# Shaping a nanobody against a UPF0033 protein

A glutamate projects from a helix of the target, a UPF0033 domain-containing protein from Sulfolobaceae, and the starting nanobody meets it with hydrogen bonds, a salt bridge and nonpolar side chains. Every structure and outcome here comes from computer modelling, and none has been measured in the lab.

Target sequence: MKVIKTNEVCPVVILKVMREWRTVSGEEELMVRTPWEAVTQELEKWCNETGNQYLGYTKENGEFVIRLKLRR

Starting nanobody: EVQLVESGGGVVQPGRSLRLSCAASGFKLIMYPMHWVRQAPGKGLEWIGNIIVSTIIYYNPSLKSLVTISRDDSTNTLYLQMNSLRAEDTAIYYCAKEESLSDDYGNLDNIDYWGKGTLVTVSS

Predicted starting complex, target first:
């Protein structure tokens, strides 16, 4: 499972997730660690728009730990 | 195999609105930054804006109030809505595909595929 840890703003995070999405064959999980709550909301919207699966998030040590299932 | 076909151009009166379409084939629009660019007669290329996903859309600040970019993923079609058209909006309008997922918006060097363009003439 790949992990993206970033403090970057939502548009940059989405671009990073899209770069990972392009490498997927079949189905793969992706974890995103971010200090920004807004990223949780934007990744959920992104998953809904793209047909990827949003698995939710937990909060750990001031970080949001978001899990996605990427599909190609 | 990548193809971009613009349509919807023509002669329009000043003050009117026009929607341009870009039918894409060979790839899914949702996976790539898509751009609109125009070239007025005797002028250089002017970046209009791009769309990455429905929540991430950037516009040239000088055109922001006049244009809206949207996408229909079910038809794989990109749109440019233009309002309150003026004579200076007369140009060839191109849709364009970016392969890289760059955050250097408005840099036309990042564009890898161009449509053939559609001519918009704003004239009385």
């Amino acid at each position: 499972m790949k992990v993206i840890k970033t403090n970057e703003v939502c548009p940059v995070v989405i671009l990073k997730v899209m770069r990972e999405w392009r490498t997927v064959s079949g189905e793969e999980e992706l974890m995103v660690r971010t200090p920004w709550e807004a990223v949780t909301q934007e990744l959920e919207k992104w998953c809904n728009e793209t047909g990827n699966q949003y698995l939710g998030y937990t909060k750990e040590n001031g970080e949001f730990v978001i899990r996605l299932k990427l599909r190609r | 195999e990548v193809q971009l076909v613009e349509s919807g151009g023509g002669v329009v009166q000043p003050g009117r609105s026009l929607r341009l379409s870009c039918a894409a084939s060979g790839f899914k629009l949702i996976m790539y930054p898509m751009h609109w660019v125009r070239q007025a007669p005797g002028k250089g290329l002017e970046w209009i804006g791009n769309i990455i996903v429905s929540t991430i859309i950037y516009y040239n600040p000088s055109l922001k109030s006049l244009v809206t970019i949207s996408r229909d993923d079910s038809t794989n079609t990109l749109y440019l809505q233009m309002n309150s058209l003026r004579a200076e909006d007369t140009a060839i309008y191109y849709c364009a595909k970016e392969e890289s997922l760059s955050d250097d918006y408005g840099n036309l060097d990042n564009i890898d595929y161009w449509g053939k363009g559609t001519l918009v003439t704003v004239s009385s």

Numbering runs sequentially along each chain, without an antibody scheme, making that target glutamate Glu49. Each variant changes the parent sequence, the best nanobody so far, and replaces it only by coming out ahead.

## 1. Positions 52 and 55

Q: What happens on changing isoleucine 52 to methionine and threonine 55 to histidine?

A: The variant comes out far behind in the prediction. Ile52 rests against the target's Leu15 and Met18, while Thr55 hardly engages. The model cannot place the altered nanobody reliably, so the cause stays open.

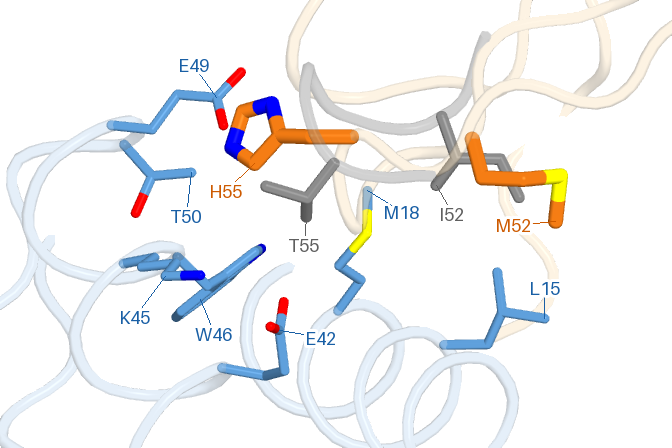
Isoleucine 52 to methionine and threonine 55 to histidine, overlaid on the parent's pose, with old side chains gray, new ones orange and target residues, including Leu15 and Glu42, blue. Each close-up shows one of several predicted models, with close polar atoms joined by dashes; only those that persist from model to model count as bonds in the text.

## 2. Position 53

Q: Does valine 53 to isoleucine make a difference?

A: The prediction is about level, so valine stays. Both side chains lie against target Trp46 and Glu49, and the extra carbon finds no new partner.

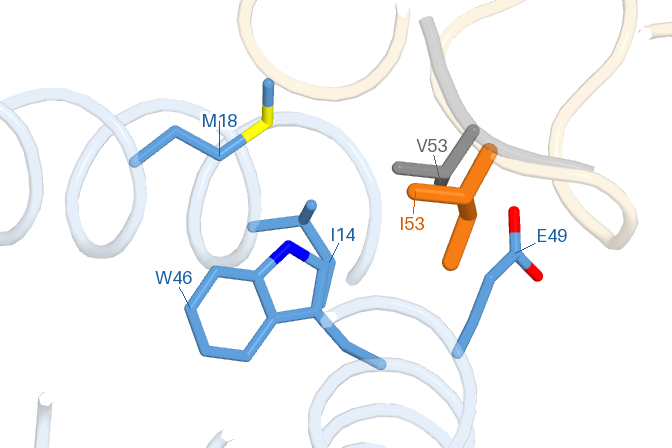
Valine 53 to isoleucine beside target Trp46 and Glu49.

## 3. Position 103

Q: How does aspartate 103 to leucine fare?

A: It comes out ahead and joins the parent sequence. In the CDR3 loop, Asp103 only grazes target Leu15, whereas leucine settles against Pro11, Val12 and Leu15. This nonpolar patch probably suits a hydrocarbon better than a charge, which is costly to remove from water.

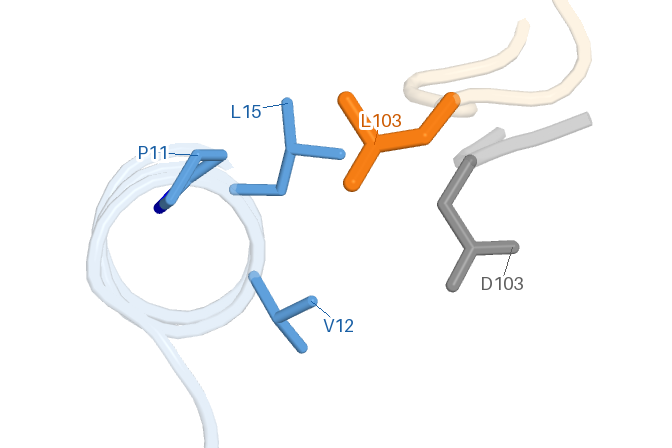
Aspartate 103 to leucine beside target Pro11, Val12 and Leu15.

## 4. Positions 30, 53 and 101

Q: What about isoleucine 30 to valine, valine 53 to isoleucine and leucine 101 to methionine?

A: Together they fall behind. Position 30 trades target Glu49 for Trp21, and position 53 loses target Met18. Met101 keeps leucine's partners, but binder Met31 loses its backbone hydrogen bond to target Arg22. No single change can be blamed.

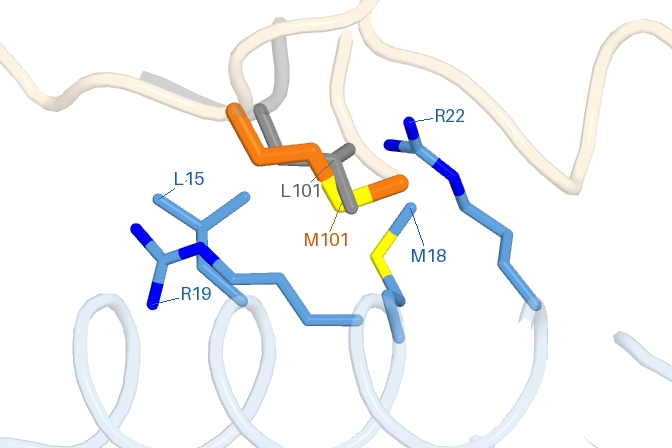
Leucine 101 to methionine among target Leu15, Met18, Arg19 and Arg22.

## 5. Positions 55 and 110

Q: What follows from threonine 55 to tryptophan with asparagine 110 to tyrosine?

A: The result is roughly a tie, leaving the parent sequence in place. Trp55 spreads across target Ile14, Glu42, Lys45, Trp46 and Glu49, hydrogen bonding to Glu42. However, binder Val53 loses its packing, which may cancel the gain. Position 110 has no lasting contact either way.

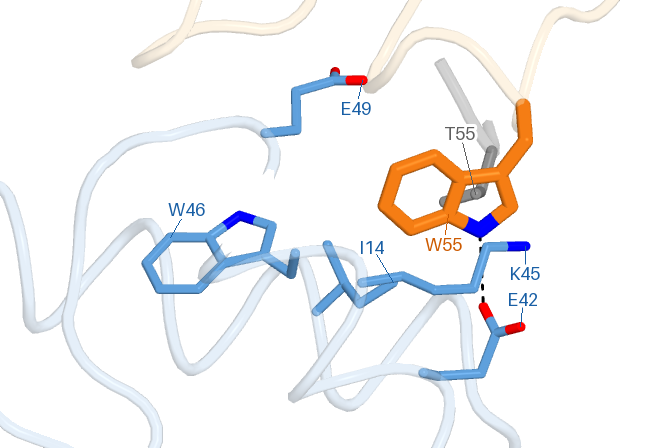
Threonine 55 to tryptophan near target Glu42, Lys45 and Trp46.

## 6. Positions 31, 52 and 55

Q: How do methionine 31 to glutamate, isoleucine 52 to valine and threonine 55 to histidine combine?

A: The prediction puts them far behind. Glu31 forms a salt bridge with target Arg72 but lets go of Arg22, and His55 hydrogen bonds to target Glu42. Val52 loses target Leu15, while binder Val53 loses target Met18 and Trp46. The new polar bonds apparently cannot repay the lost packing.

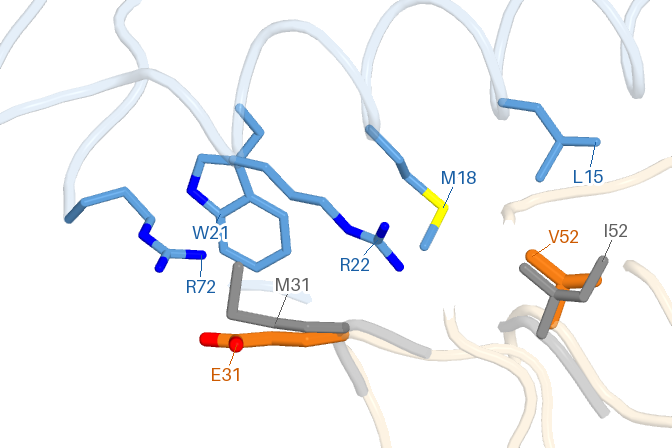
Methionine 31 to glutamate and isoleucine 52 to valine near target Leu15, Trp21 and Arg72.

## 7. Position 101

Q: What does leucine 101 to phenylalanine do?

A: It comes out behind. The ring keeps target Met18 and Arg22 but loses Leu15 and Arg19, including the backbone hydrogen bond to the latter. Binder Met31 and Val53 also shed contacts. Since both side chains are nonpolar, shape is the likely problem.

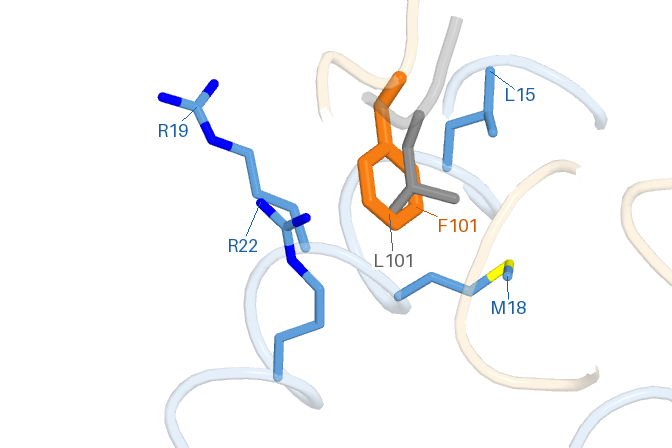
Leucine 101 to phenylalanine among target Leu15, Met18, Arg19 and Arg22.

## 8. Positions 28, 55 and 101

Q: Where do lysine 28 to arginine, threonine 55 to tryptophan and leucine 101 to isoleucine land?

A: They come out ahead in the prediction, and all are carried forward. Arg28 reaches target Trp21, where lysine had no stable partner. Trp55 hydrogen bonds to target Glu42 and covers Lys45, Trp46 and Glu49, while binder Val53 again loses its packing. Ile101 keeps target Leu15 and Arg19 and adds Lys16, giving up Met18, Arg22 and the backbone bond. The credit belongs to the combination.

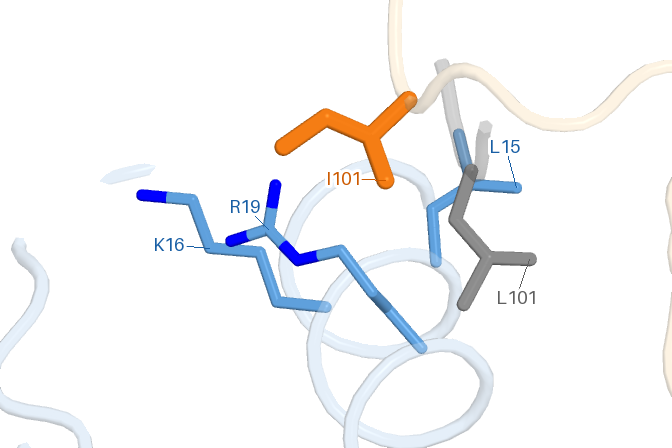
Leucine 101 to isoleucine near target Leu15, Lys16 and Arg19, with the old binder overlaid on the new pose.

## 9. Positions 28, 32 and 54

Q: What comes of arginine 28 to lysine, tyrosine 32 to arginine and serine 54 to threonine?

A: This variant trails far behind. Lys28 loses target Trp21, and Arg32 replaces tyrosine's packing against target Arg22 with a nearby positive charge, plausibly a repulsive one. Thr54 preserves the hydrogen bonds to target Glu49.

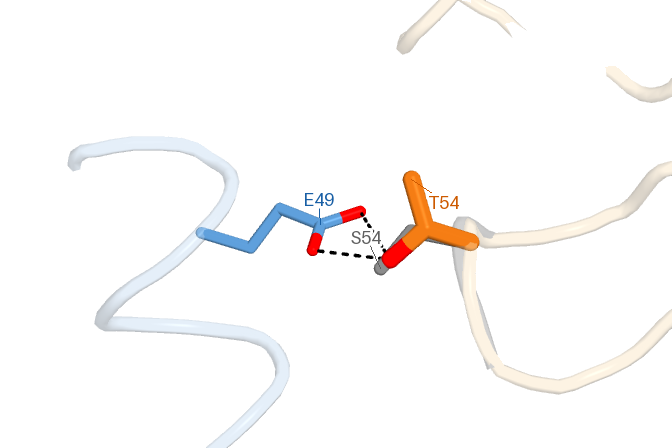
Serine 54 to threonine beside target Glu49.

## 10. Positions 32, 52 and 99

Q: How about tyrosine 32 to alanine, isoleucine 52 to asparagine and glutamate 99 to aspartate?

A: They finish far behind, with no dependable model of the complex. In the parent sequence, Tyr32 and Glu99 engage target Arg22, and Ile52 covers target Leu15 and Met18. Smaller or more polar replacements may undermine both areas.

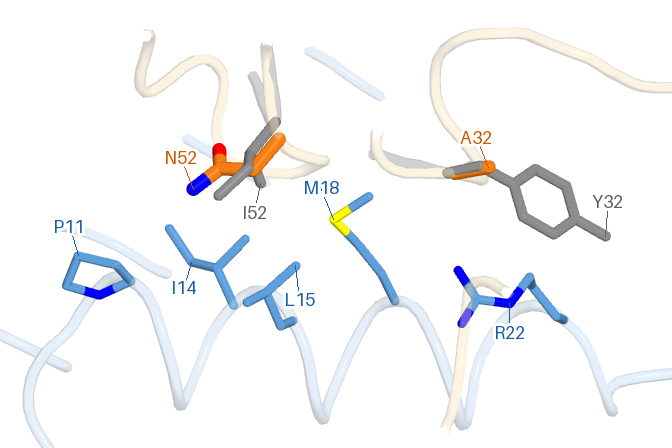
Isoleucine 52 to asparagine and tyrosine 32 to alanine, overlaid on the parent's pose near target Leu15, Met18 and Arg22.

## 11. Positions 53 and 102

Q: Do valine 53 to threonine and serine 102 to threonine shift the prediction?

A: The pair comes out ahead and enters the parent sequence. Before and after, position 53 only brushes target Ile14, Trp46 and Glu49, and position 102 skims target Leu15. The contacts do not explain the gain.

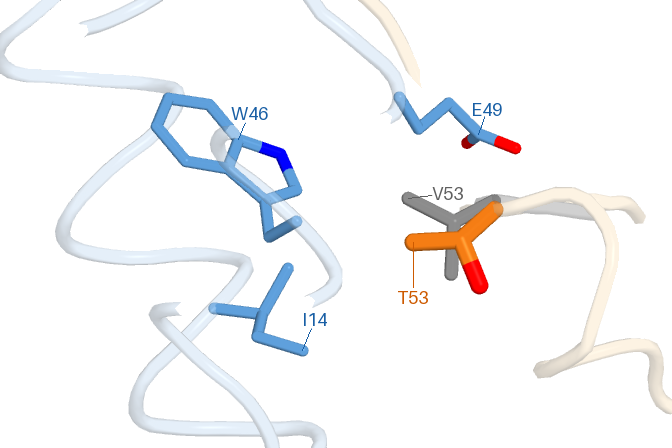
Valine 53 to threonine near target Ile14, Trp46 and Glu49.

## 12. Positions 53, 101 and 103

Q: What results from threonine 53 to histidine, isoleucine 101 to serine and leucine 103 to isoleucine?

A: The variant drops far behind. His53 presses against target Trp46 and Glu49, while that glutamate loses its salt bridge to binder Arg71 and backbone bond with binder Ser54, perhaps through crowding. Ser101 loses target Lys16 but hydrogen bonds to Arg22, and Ile103 keeps leucine's partners.

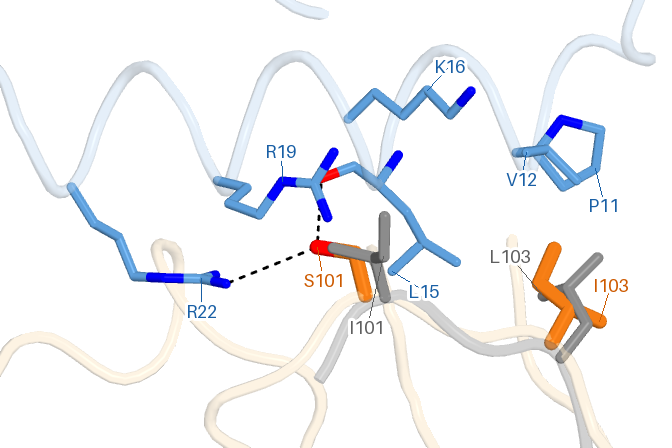
Isoleucine 101 to serine and leucine 103 to isoleucine near target Pro11, Leu15 and Arg22.

## 13. Positions 31 and 32

Q: How does methionine 31 to tryptophan pair with tyrosine 32 to aspartate?

A: The prediction places them behind. Asp32 gains a salt bridge to target Arg22, but both positions stop packing against that arginine, and position 31 loses its backbone bond to it. Binder Arg28 also leaves target Trp21. Matching Arg22's charge seems insufficient compensation.

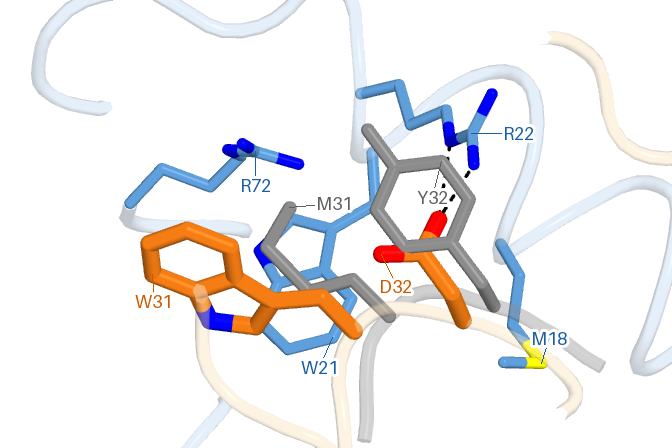
Methionine 31 to tryptophan and tyrosine 32 to aspartate near target Trp21, Arg22 and Arg72.

## 14. Positions 31 and 55

Q: What is the effect of methionine 31 to aspartate with tryptophan 55 to lysine?

A: They come out far behind, and no trustworthy pose emerges. Met31 normally lies against target Trp21, Arg22 and Arg72, and Trp55 against target Lys45, Trp46 and Glu49. Charged replacements probably cannot reproduce that packing, despite opposite charges nearby.

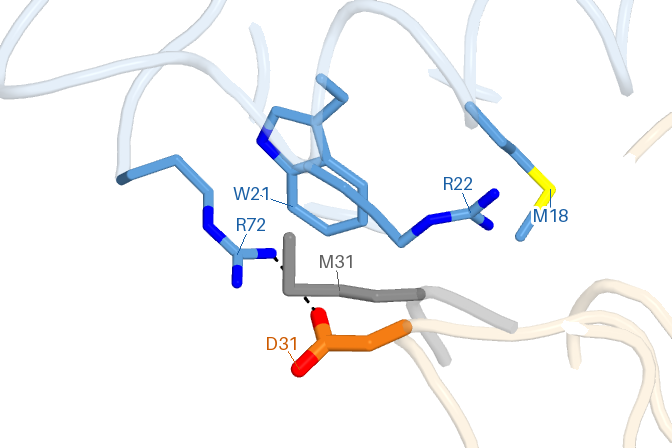
Methionine 31 to aspartate near target Trp21, Arg22 and Arg72.

## 15. Positions 28, 31 and 54

Q: How do arginine 28 to isoleucine, methionine 31 to isoleucine and serine 54 to glycine perform?

A: They end far behind the parent sequence. Ile31 retains methionine's contacts, but Ile28 misses target Trp21. Gly54 lacks the hydroxyl that bonds to target Glu49, which also loses binder Ile30. Glycine may loosen the loop as well.

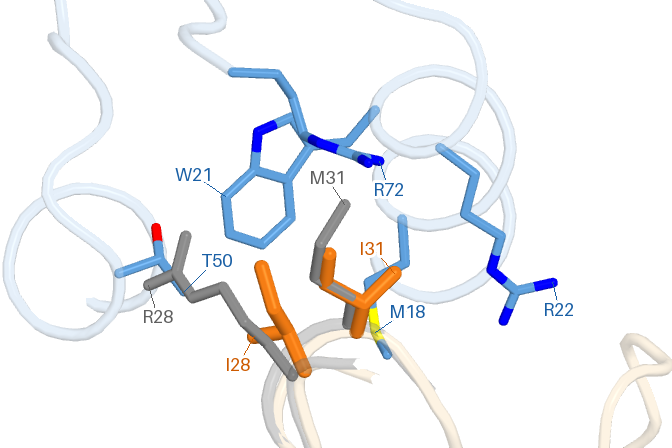
Methionine 31 to isoleucine and arginine 28 to isoleucine near target Trp21 and Arg22.

## 16. Positions 32, 99 and 101

Q: What happens with tyrosine 32 to serine, glutamate 99 to serine and isoleucine 101 to glutamate?

A: This set comes out behind. Glu101 forms a salt bridge with target Arg19 but loses Lys16. Both serines scarcely reach target Arg22, so the packing and backbone bond there disappear, possibly outweighing the new charge pair.

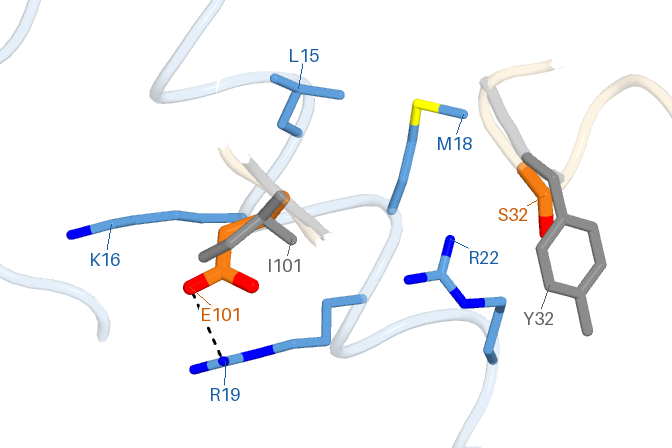
Isoleucine 101 to glutamate and tyrosine 32 to serine near target Lys16, Arg19 and Arg22.

## 17. Positions 28, 30 and 54

Q: Where do arginine 28 to valine, isoleucine 30 to phenylalanine and serine 54 to glutamate lead?

A: The variant lands far behind, and its placement is uncertain. Arg28 and Ile30 both touch target Trp21 in the parent sequence, a fit these changes may disturb. Glu54 would also put a negative charge where serine bonds to target Glu49.

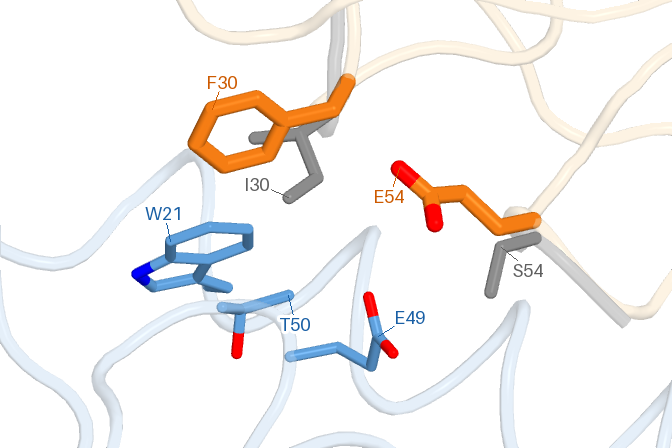
Isoleucine 30 to phenylalanine and serine 54 to glutamate near target Trp21, Glu49 and Thr50.

## 18. Positions 57, 101 and 102

Q: What about isoleucine 57 to threonine, isoleucine 101 to leucine and threonine 102 to serine?

A: They fall behind in the prediction. Leu101 keeps only target Leu15, Ser102 loses its faint contact, and binder Leu103 leaves target Pro11, suggesting a shifted CDR3. Position 57 has no consistent partner in either form.

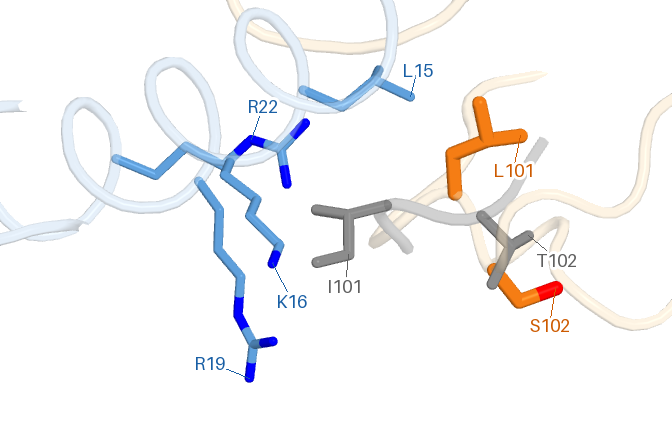
Isoleucine 101 to leucine and threonine 102 to serine near target Leu15, Lys16 and Arg19.

## What this target wants

The best design is variant 11, far ahead of the start in the prediction and with a confidently modelled interface. Its new residues are Arg28, Thr53, Trp55, Ile101, Thr102 and Leu103.

Final sequence: EVQLVESGGGVVQPGRSLRLSCAASGFRLIMYPMHWVRQAPGKGLEWIGNIITSWIIYYNPSLKSLVTISRDDSTNTLYLQMNSLRAEDTAIYYCAKEESITLDYGNLDNIDYWGKGTLVTVSS

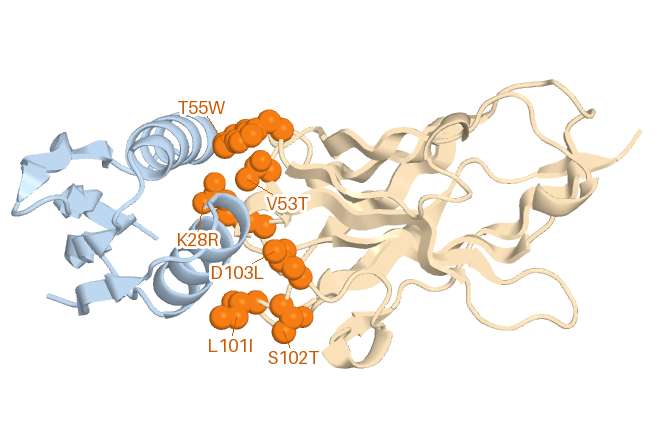
The final complex, with the target pale blue, the binder pale orange and side chains that differ from the start as orange spheres.

The predictions favor aliphatic side chains around target Leu15, supplied by binder Ile52, Ile101 and Leu103. Of these, only Leu103 shows a gain on its own. Around target Trp21 and Arg22, they favor broad packing from binder Arg28, Ile30, Met31 and Tyr32, plus backbone hydrogen bonds involving Met31 and Glu99.

At target Glu49, the favored binder offers Ser54's small hydroxyl and Arg71's positive charge, with Trp55's large ring alongside. Threonines at 53 and 102 are favored as a pair, for unclear reasons.

The predictions argue against phenylalanine at binder position 101. Less directly, because those changes come in groups, they also discourage adding like charges beside target Arg22 or Glu49, and giving up close packing to gain a salt bridge.